User: The target is a bacterial acyl-CoA thioesterase, a type of enzyme that hydrolyses acyl-CoA thioesters, and the binder is an antibody Fv.

Target sequence: MSWIDIAAAIAAQRHSNKDVVTASIDRINFVAPVYKGWVVNLKASVNYTSRTSMEVGVRVDAEDPKTGETFHTATAYTTFVALGANGKPIEVPSLELTTEDDKRRFSEGKARREQRLKEKRQD

Starting heavy and light chains: VH: EVQLVESGGGVVQPGGSLRLSCAASGFDFYYYWMSWIRQAPGKGLEWVSGISPALAQAYYRDSVKGRFTISRDNSRKTLYLQMNSLRAEDTAVYYCARLRNLFSIYDPEDYWGQGTTVTVSS VL: DIVMTQTPLSLPVTPGEPASISCRSNQDVDPDDPIDYVEWYLQKPGQSPRLLIYKVSNRASGVPDRFSGSGAGTDFTLRISRVEAEDVGVYYCMQQGLIYNTFGQGTKVDIK

The two are predicted to dock like this:
Amino acid sequence: MSWIDIAAAIAAQRHSNKDVVTASIDRINFVAPVYKGWVVNLKASVNYTSRTSMEVGVRVDAEDPKTGETFHTATAYTTFVALGANGKPIEVPSLELTTEDDKRRFSEGKARREQRLKEKRQD
Amino acid sequence: EVQLVESGGGVVQPGGSLRLSCAASGFDFYYYWMSWIRQAPGKGLEWVSGISPALAQAYYRDSVKGRFTISRDNSRKTLYLQMNSLRAEDTAVYYCARLRNLFSIYDPEDYWGQGTTVTVSS
Amino acid sequence: DIVMTQTPLSLPVTPGEPASISCRSNQDVDPDDPIDYVEWYLQKPGQSPRLLIYKVSNRASGVPDRFSGSGAGTDFTLRISRVEAEDVGVYYCMQQGLIYNTFGQGTKVDIK
């Protein structure tokens, strides 16, 4: 867990060039096993930004070192807020959406953020 | 089902130290901001300190900064407040709380412990 | 720094009548920034506080529909449409920031 958290924070810091604070973490569901001795690969990217916040996705893949075969194990989503020198939230740079993957990640991240902000009541 | 149980309060002289603990159960502690909130006798609520999920980034109200240290042990599901250089104005009931987090996918309820009393007197 | 100012500080009420509590901030509470919201809490005698209203106007789970919240900018209001005896206690507004949270002074609601 801590490697996922660190990778996510680094991606947010690189995008914003500011200190960041963890606002929230979506629960992580592992969809494939990781066996003893396997290699774990982490890839972090900023999927979506709002005025002061960023969603970072961390893709977790596991690799069988014997075969080189890789499997998607989990994706973690973490929300960060960028902080200025005074410790208050500060605006983050916009994302440049140049590929279809960039656009898809942005659209999916926007939907997750809207769900976080709108789902307020449970009967 | 969700429970927060504070302990470690007591009577201490000015300049002394206490360590408060909050045992959490009934939820995945790792995912949540945790807070300490205090209430002096006959007074209102005052937020004291908070700690982020995962990376455990700690924040304090100005009047306790440098004297108090919030920490968490995610494996033991326990929140701590180390209070040093205590002053008479720190006398209060201290609550452990999981406040509602705006960024959460779910809209969780808030949860508070019953509080533990800290008395700073000579 | 955010300061939340409640009025009145003491509110004697008659059961069955409406009641209203005001909370004013010294700075805009911006709902487009998910880190600045107003919540309302009730602390009944001898109990820990509990959430009543979050994000200005949403009732928390189990809160009766006689409680409602409203407001924007710097001015926020908690309304009780028909006060019941069980509603006595101290009501607090709170500005919820991501990092820092600020309570108002509290409004003691009591039966006349």
């Amino acid at each position: 867990m801590s490697w996922i958290d660190i990778a996510a924070a680094i991606a947010a810091q690189r995008h914003s060039n500011k200190d960041v604070v963890t606002a929230s973490i979506d629960r992580i569901n592992f969809v494939a096993p990781v066996y003893k001795g396997w290699v774990v690969n982490l890839k972090a990217s900023v999927n979506y930004t709002s005025r002061t916040s960023m969603e970072v996705g961390v893709r977790v893949d596991a690799e069988d070192p014997k075969t080189g075969e890789t499997f998607h194990t989990a994706t973690a989503y973490t929300t960060f807020v960028a902080l200025g020198a005074n410790g208050k939230p500060i605006e983050v740079p916009s994302l440049e959406l140049t590929t279809e993957d960039d656009k898809r990640r942005f659209s999916e991240g926007k939907a997750r953020r809207e769900q976080r902000l709108k789902e307020k009541r449970q009967d | 089902e969700v429970q927060l149980v504070e302990s470690g309060g007591g009577v201490v002289q000015p300049g002394g130290s206490l360590r408060l603990s909050c045992a959490a159960s009934g939820f995945d502690f790792y995912y949540y901001w945790m807070s300490w909130i205090r209430q002096a006798p006959g007074k209102g609520l005052e937020w004291v300190s908070g700690i982020s999920p995962a990376l455990a980034q700690a924040y304090y109200r100005d009047s306790v900064k440098g004297r108090f240290t919030i920490s968490r042990d995610n494996s033991r599901k326990t929140l701590y407040l180390q209070m040093n250089s205590l002053r008479a104005e720190d006398t209060a009931v201290y609550y452990c709380a999981r406040l509602r987090n705006l960024f959460s996918i779910y809209d969780p309820e808030d949860y508070w412990g019953q509080g533990t009393t800290v008395t700073v007197s000579s | 720094d955010i300061v939340m100012t409640q009025t009145p500080l003491s509110l004697p009420v008659t059961p069955g009548e409406p009641a209203s509590i005001s909370c004013r901030s010294n700075q805009d509470v911006d709902p487009d920034d998910p880190i600045d919201y107003v919540e309302w809490y009730l602390q009944k005698p001898g109990q820990s506080p509990r959430l009543l209203i979050y994000k200005v106007s949403n009732r928390a789970s189990g809160v009766p529909d006689r409680f409602s919240g409203s407001g924007a900018g710097t001015d926020f209001t908690l309304r009780i449409s028909r006060v019941e005896a069980e509603d006595v206690g101290v009501y607090y507004c709170m500005q919820q920031g991501l990092i820092y949270n600020t309570f108002g002074q509290g409004t003691k609601v009591d039966i006349k």

Where is the site?

Advisor: It centres on the target strand from Val20 to Ile25, with nearby loops and helices near both termini. Numbering is sequential along each chain, not by an antibody scheme. Every structure and outcome here is a prediction, with no affinity measurements behind it.

User: What does heavy Tyr31→Thr do?

Advisor: This CDR-H1 tyrosine lies against target Ile25, Asp26 and Arg27 and hydrogen-bonds to the Ile28 backbone. Predicted binding is about the same, so the starting design remains the incumbent, the best so far. Threonine keeps only Ile25, while heavy Pro53 gains target Thr22. The ring's longer reach seems dispensable.

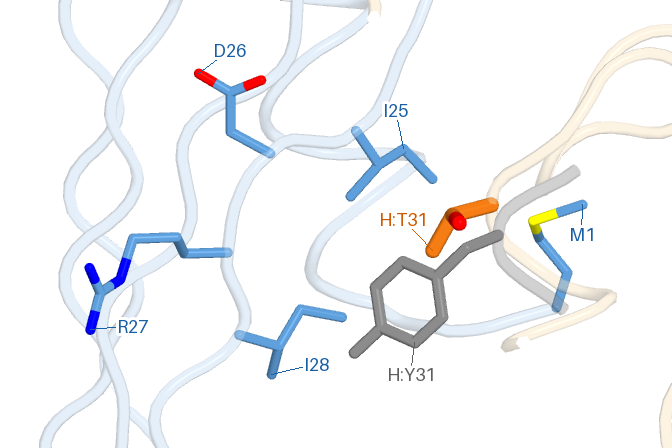
Heavy Tyr31→Thr beside target Ile25 to Ile28, with the old side chain gray, the new one orange and target residues blue. Throughout, dashed lines are the polar contacts of just the one model drawn; the text counts only contacts that most of the models share.

User: What about light Pro34→Glu with light Ile99→Val?

Advisor: Pro34, in CDR-L1, grazes target Arg113 and Leu117; Ile99, in CDR-L3, rests on target Val21 and Leu83. This design is a better predicted binder and becomes the incumbent. Glu34 lies lightly against target Ser50, Thr52 and Ser53, and Val99 keeps Val21. Light Gln27 gains a hydrogen bond to target Lys88, and heavy Pro53 meets Thr22. A carboxylate may suit those hydroxyls, but neither swap can be credited alone.

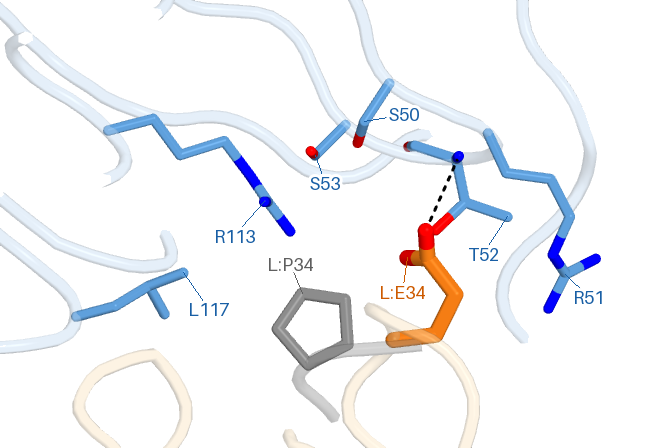
Light Pro34→Glu with target Ser50 to Ser53, Arg113 and Leu117.

User: And heavy Arg98→Asp with heavy Ser104→Trp?

Advisor: Both are in CDR-H3, where Arg98 has no consistent target contact and Ser104 brushes target Arg116 and Glu119. Predicted affinity decreases sharply, so the incumbent stays. No reliable binding arrangement emerges. Reversing a charge at the loop's base might disturb its shape, but either swap could be responsible.

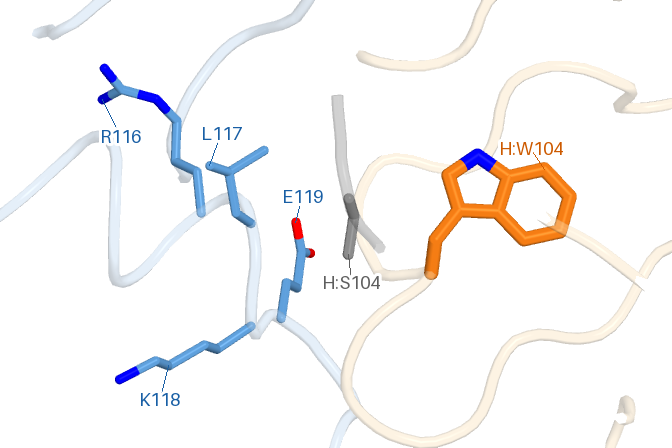
Heavy Ser104→Trp, laid onto the incumbent's pose, near target Arg116 to Glu119.

User: How does heavy Ser52→Gln fare with heavy Ser104→Arg?

Advisor: Ser52, in CDR-H2, skims target Val21 and Thr22, and Ser104 again brushes Arg116 and Glu119. The pair underperforms badly in silico and is dropped. The complex has no dependable pose. Glutamine might crowd the strand, or arginine might be repelled by the helix's basic residues.

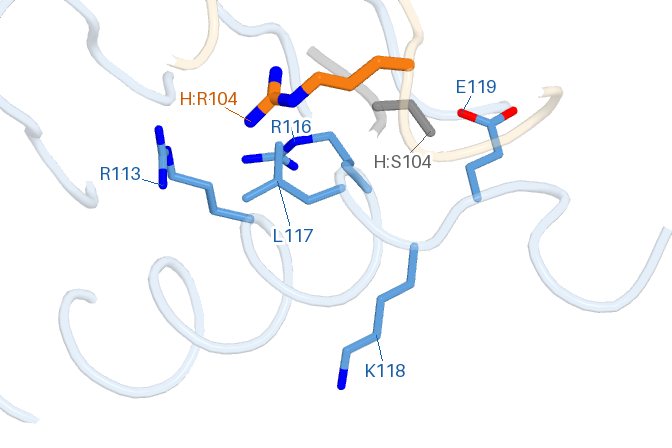
Heavy Ser104→Arg, laid onto the incumbent's pose, near target Arg113 and Arg116 to Glu119.

User: What happens with heavy Tyr106→Trp?

Advisor: This CDR-H3 tyrosine only just reaches target Glu119 and Arg121. Predicted binding is weaker, and tyrosine stays. Tryptophan finds no lasting contact, and heavy Tyr31 loses target Asp26. Such small changes leave the decline largely unexplained.

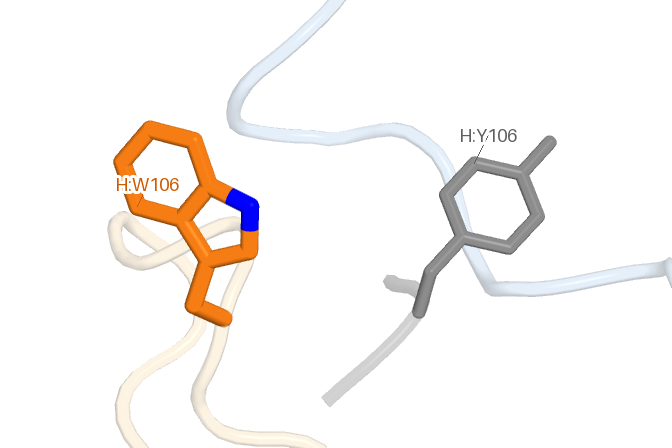
Heavy Tyr106→Trp, with the old binder laid onto the new pose and no target residue close enough to draw.

User: And light Asp30→Glu?

Advisor: Asp30, in CDR-L1, makes glancing contact with target Arg51. Predicted affinity holds level, as does the incumbent. Glutamate keeps the charge without consistently touching the target, suggesting that the old contact matters little.

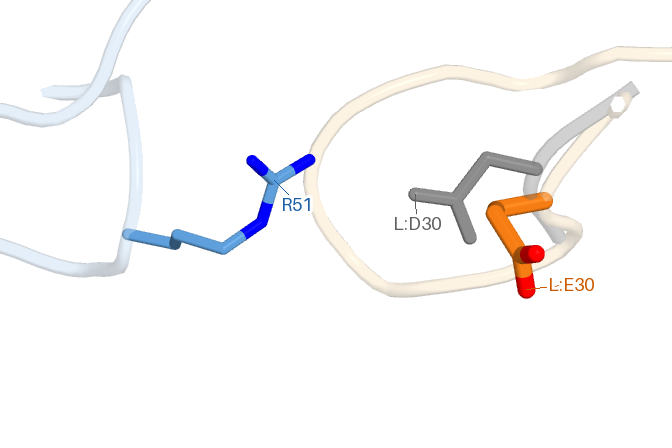
Light Asp30→Glu near target Arg51.

User: What of light Ile35→Val with light Leu98→Ile?

Advisor: Ile35, in CDR-L1, leans on target Pro89; Leu98, in CDR-L3, covers target Val21, Ala23 and Val81. The design is a comparable predicted binder, and neither swap is kept. Val35 touches Val81 and Pro89, Ile98 touches those and Ala23, and light Asp33 settles against target Arg51. This hydrophobic patch apparently accepts different aliphatic shapes.

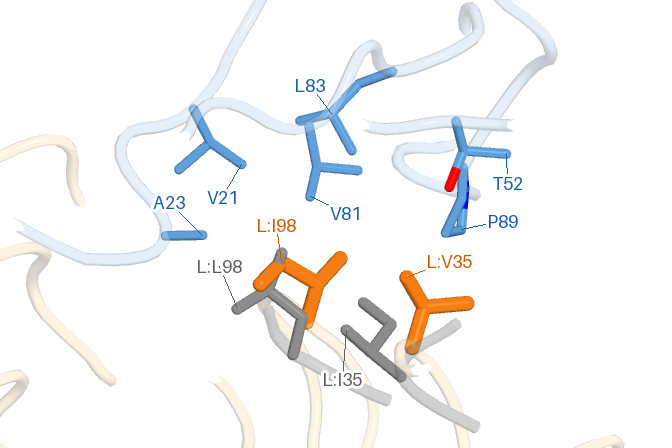
Light Ile35→Val and Leu98→Ile with target Val21, Ala23, Val81 and Pro89.

User: What does heavy Asp107→Ala do?

Advisor: Asp107, in CDR-H3, is marginally in contact with target Glu119. Predicted binding is essentially unchanged, so the incumbent stands. Alanine has no regular target partner. Separating like charges could help in principle, but these probably interact too little to matter.

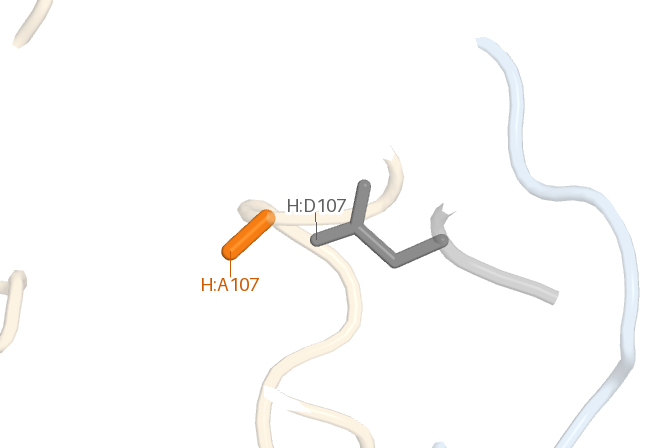
Heavy Asp107→Ala, with the old binder laid onto the new pose and no target residue within drawing range.

User: And heavy Trp33→Tyr?

Advisor: This CDR-H1 tryptophan sits against target Val21 and hydrogen-bonds to the backbone of Thr22 and Ala23. The result is a poorer predicted binder and is set aside. Tyrosine holds no stable contact, heavy Tyr31 loses target Asp26 and Ile28, and heavy Gln57 loses its bond to the Thr22 side chain. The indole likely offers a broad face and a well-placed NH donor that tyrosine cannot reproduce.

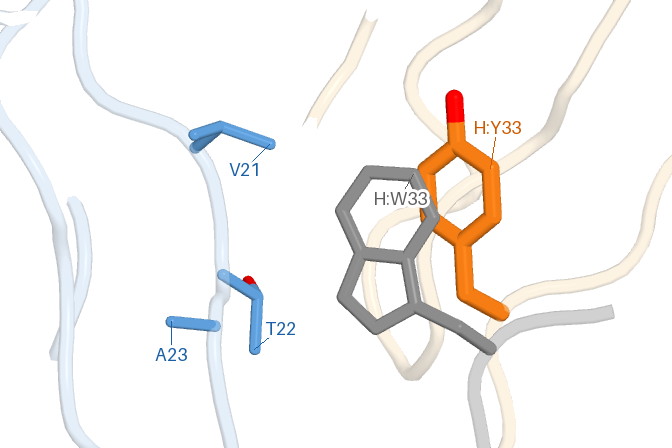
Heavy Trp33→Tyr beside target Val21, Thr22 and Ala23.

User: How about light Asp33→Glu with light Val99→Gly?

Advisor: Asp33, in CDR-L1, grazes target Arg51, while Val99 rests on target Val21. Predicted binding is far weaker, leaving the incumbent in place. No trustworthy pose is found. Glycine removes a hydrophobic side chain and may loosen CDR-L3, a plausible cause, though the longer acid could contribute.

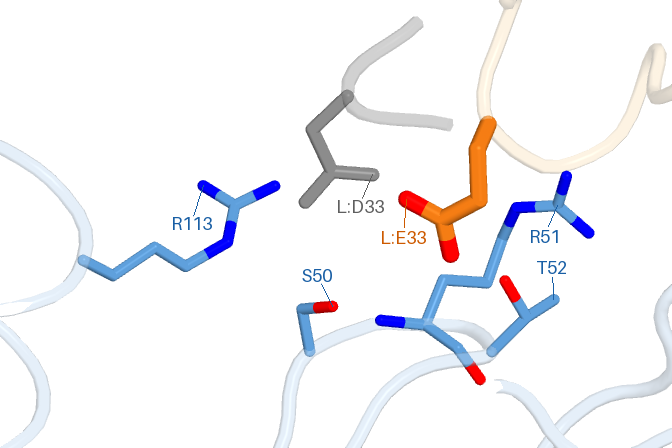
Light Asp33→Glu, laid onto the incumbent's pose, near target Ser50 to Thr52 and Arg113.

User: And heavy Gln57→Leu with heavy Ser104→Ile?

Advisor: Gln57, in CDR-H2, touches target Val21 and hydrogen-bonds to the Val20 and Thr22 backbone and the Thr22 side chain. Ser104 brushes Arg116 and Glu119. Predicted affinity decreases steeply, and both swaps are discarded. Leu57 retains only Val21, and Ile104 skims target Ser24. Heavy Trp33 loses its Ala23 bond and heavy Tyr31 loses Asp26 and Ile28, although light Val99 gains Leu83. Leucine cannot replace the amide's hydrogen bonds, which probably matters, but its effect is not isolated.

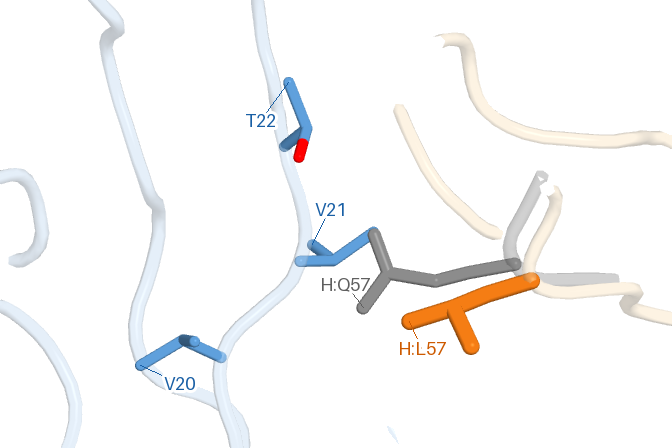
Heavy Gln57→Leu beside target Val20, Val21 and Thr22.

User: What does heavy Ala54→Gly do?

Advisor: Ala54, in CDR-H2, presses against target Asp5. The design outperforms the incumbent in silico and replaces it. Glycine only lightly touches Asp5 and Ile25, so contacts do not explain the gain. Losing the methyl may relieve crowding or let the loop turn more easily.

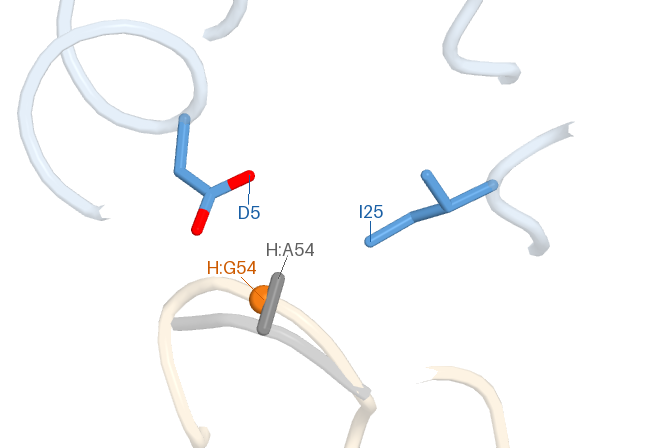
Heavy Ala54→Gly near target Asp5 and Ile25.

User: What about light Ile35→Phe?

Advisor: In the current incumbent, Ile35 has no persistent target contact. Predicted affinity is similar, and isoleucine stays. The ring reaches target Val81 and Pro89, but heavy Phe103 loses Val81, so one contact may simply replace another.

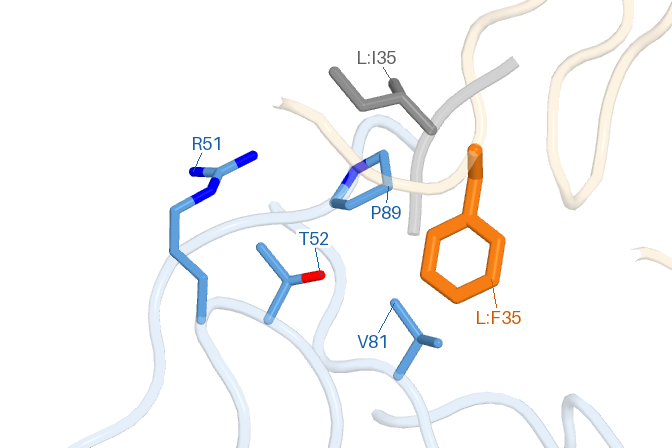
Light Ile35→Phe with target Arg51, Thr52, Val81 and Pro89.

User: And heavy Ser104→Tyr with heavy Ile105→Glu?

Advisor: Ser104 now grazes target Ser24 and Arg116, and its CDR-H3 neighbour Ile105 lies along Arg116. The pair performs about equally in silico and is not adopted. Tyr104 meets target Ser24 and Arg121, and Glu105 meets Leu117. Heavy Phe27 and Tyr32 also reach the target's C-terminal tail, whose likely flexibility may limit any benefit. Position 104 can evidently hold a large residue here, so bulk alone is a doubtful explanation for the earlier losses.

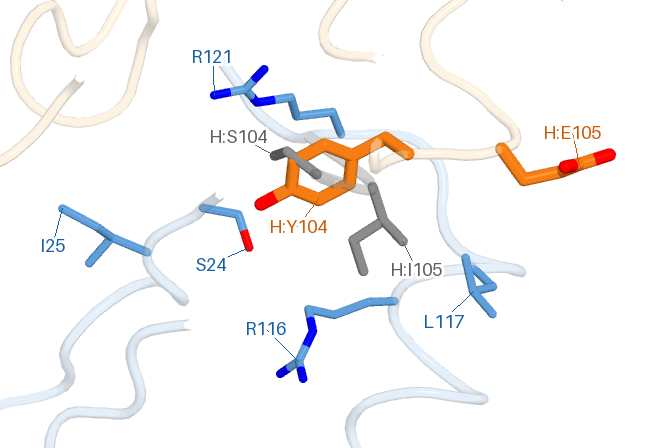
Heavy Ser104→Tyr and Ile105→Glu, with the old binder laid onto the new pose, near target Ser24, Arg116, Leu117 and Arg121.

User: Which design is best overall?

Advisor: The one combining light Pro34→Glu, light Ile99→Val and heavy Ala54→Gly. Its predicted binding is far stronger than the start's, with moderate confidence in the modelled interface.

Final heavy and light chains: VH: EVQLVESGGGVVQPGGSLRLSCAASGFDFYYYWMSWIRQAPGKGLEWVSGISPGLAQAYYRDSVKGRFTISRDNSRKTLYLQMNSLRAEDTAVYYCARLRNLFSIYDPEDYWGQGTTVTVSS VL: DIVMTQTPLSLPVTPGEPASISCRSNQDVDPDDEIDYVEWYLQKPGQSPRLLIYKVSNRASGVPDRFSGSGAGTDFTLRISRVEAEDVGVYYCMQQGLVYNTFGQGTKVDIK

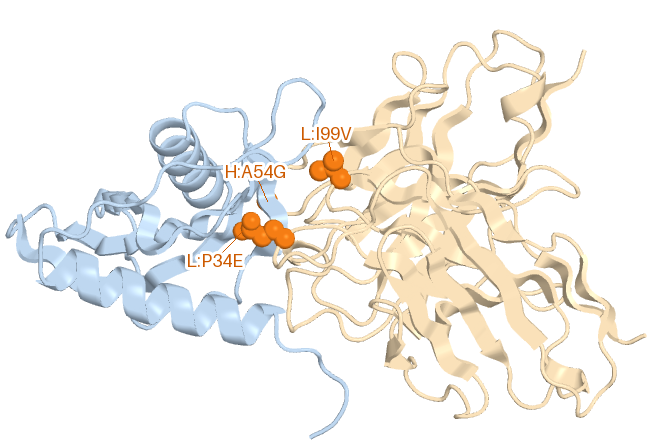
The whole final complex, target pale blue and binder pale orange, with side chains that differ from the start as orange spheres.

User: What does this target want from a binder?

Advisor: The predictions favor hydrogen-bonding side chains along the target backbone from Val20 to Ala23: the indole of heavy Trp33 and the amides of heavy Gln57 and Asn101, the last never varied. They also favor hydrophobic cover over target Val21, Ala23 and Val81, supplied by heavy Phe103 and light Leu98 and Val99.

At the edges, glycine is preferred to alanine at heavy 54. Acidic residues appear to suit the target's Ser50 to Ser53 stretch: in the final model, light Glu34 hydrogen-bonds to both serines and light Asp32 forms a salt bridge with Arg51. Heavy 31 and 107 and light 30 and 35 tolerate the swaps tried, without predicted gain.

Avoid tyrosine at heavy 33 and tryptophan at heavy 106. Be wary of removing the heavy Gln57 amide or the light Val99 side chain, reversing the heavy Arg98 charge, or enlarging heavy Ser52, although each of those large predicted losses involves a second swap.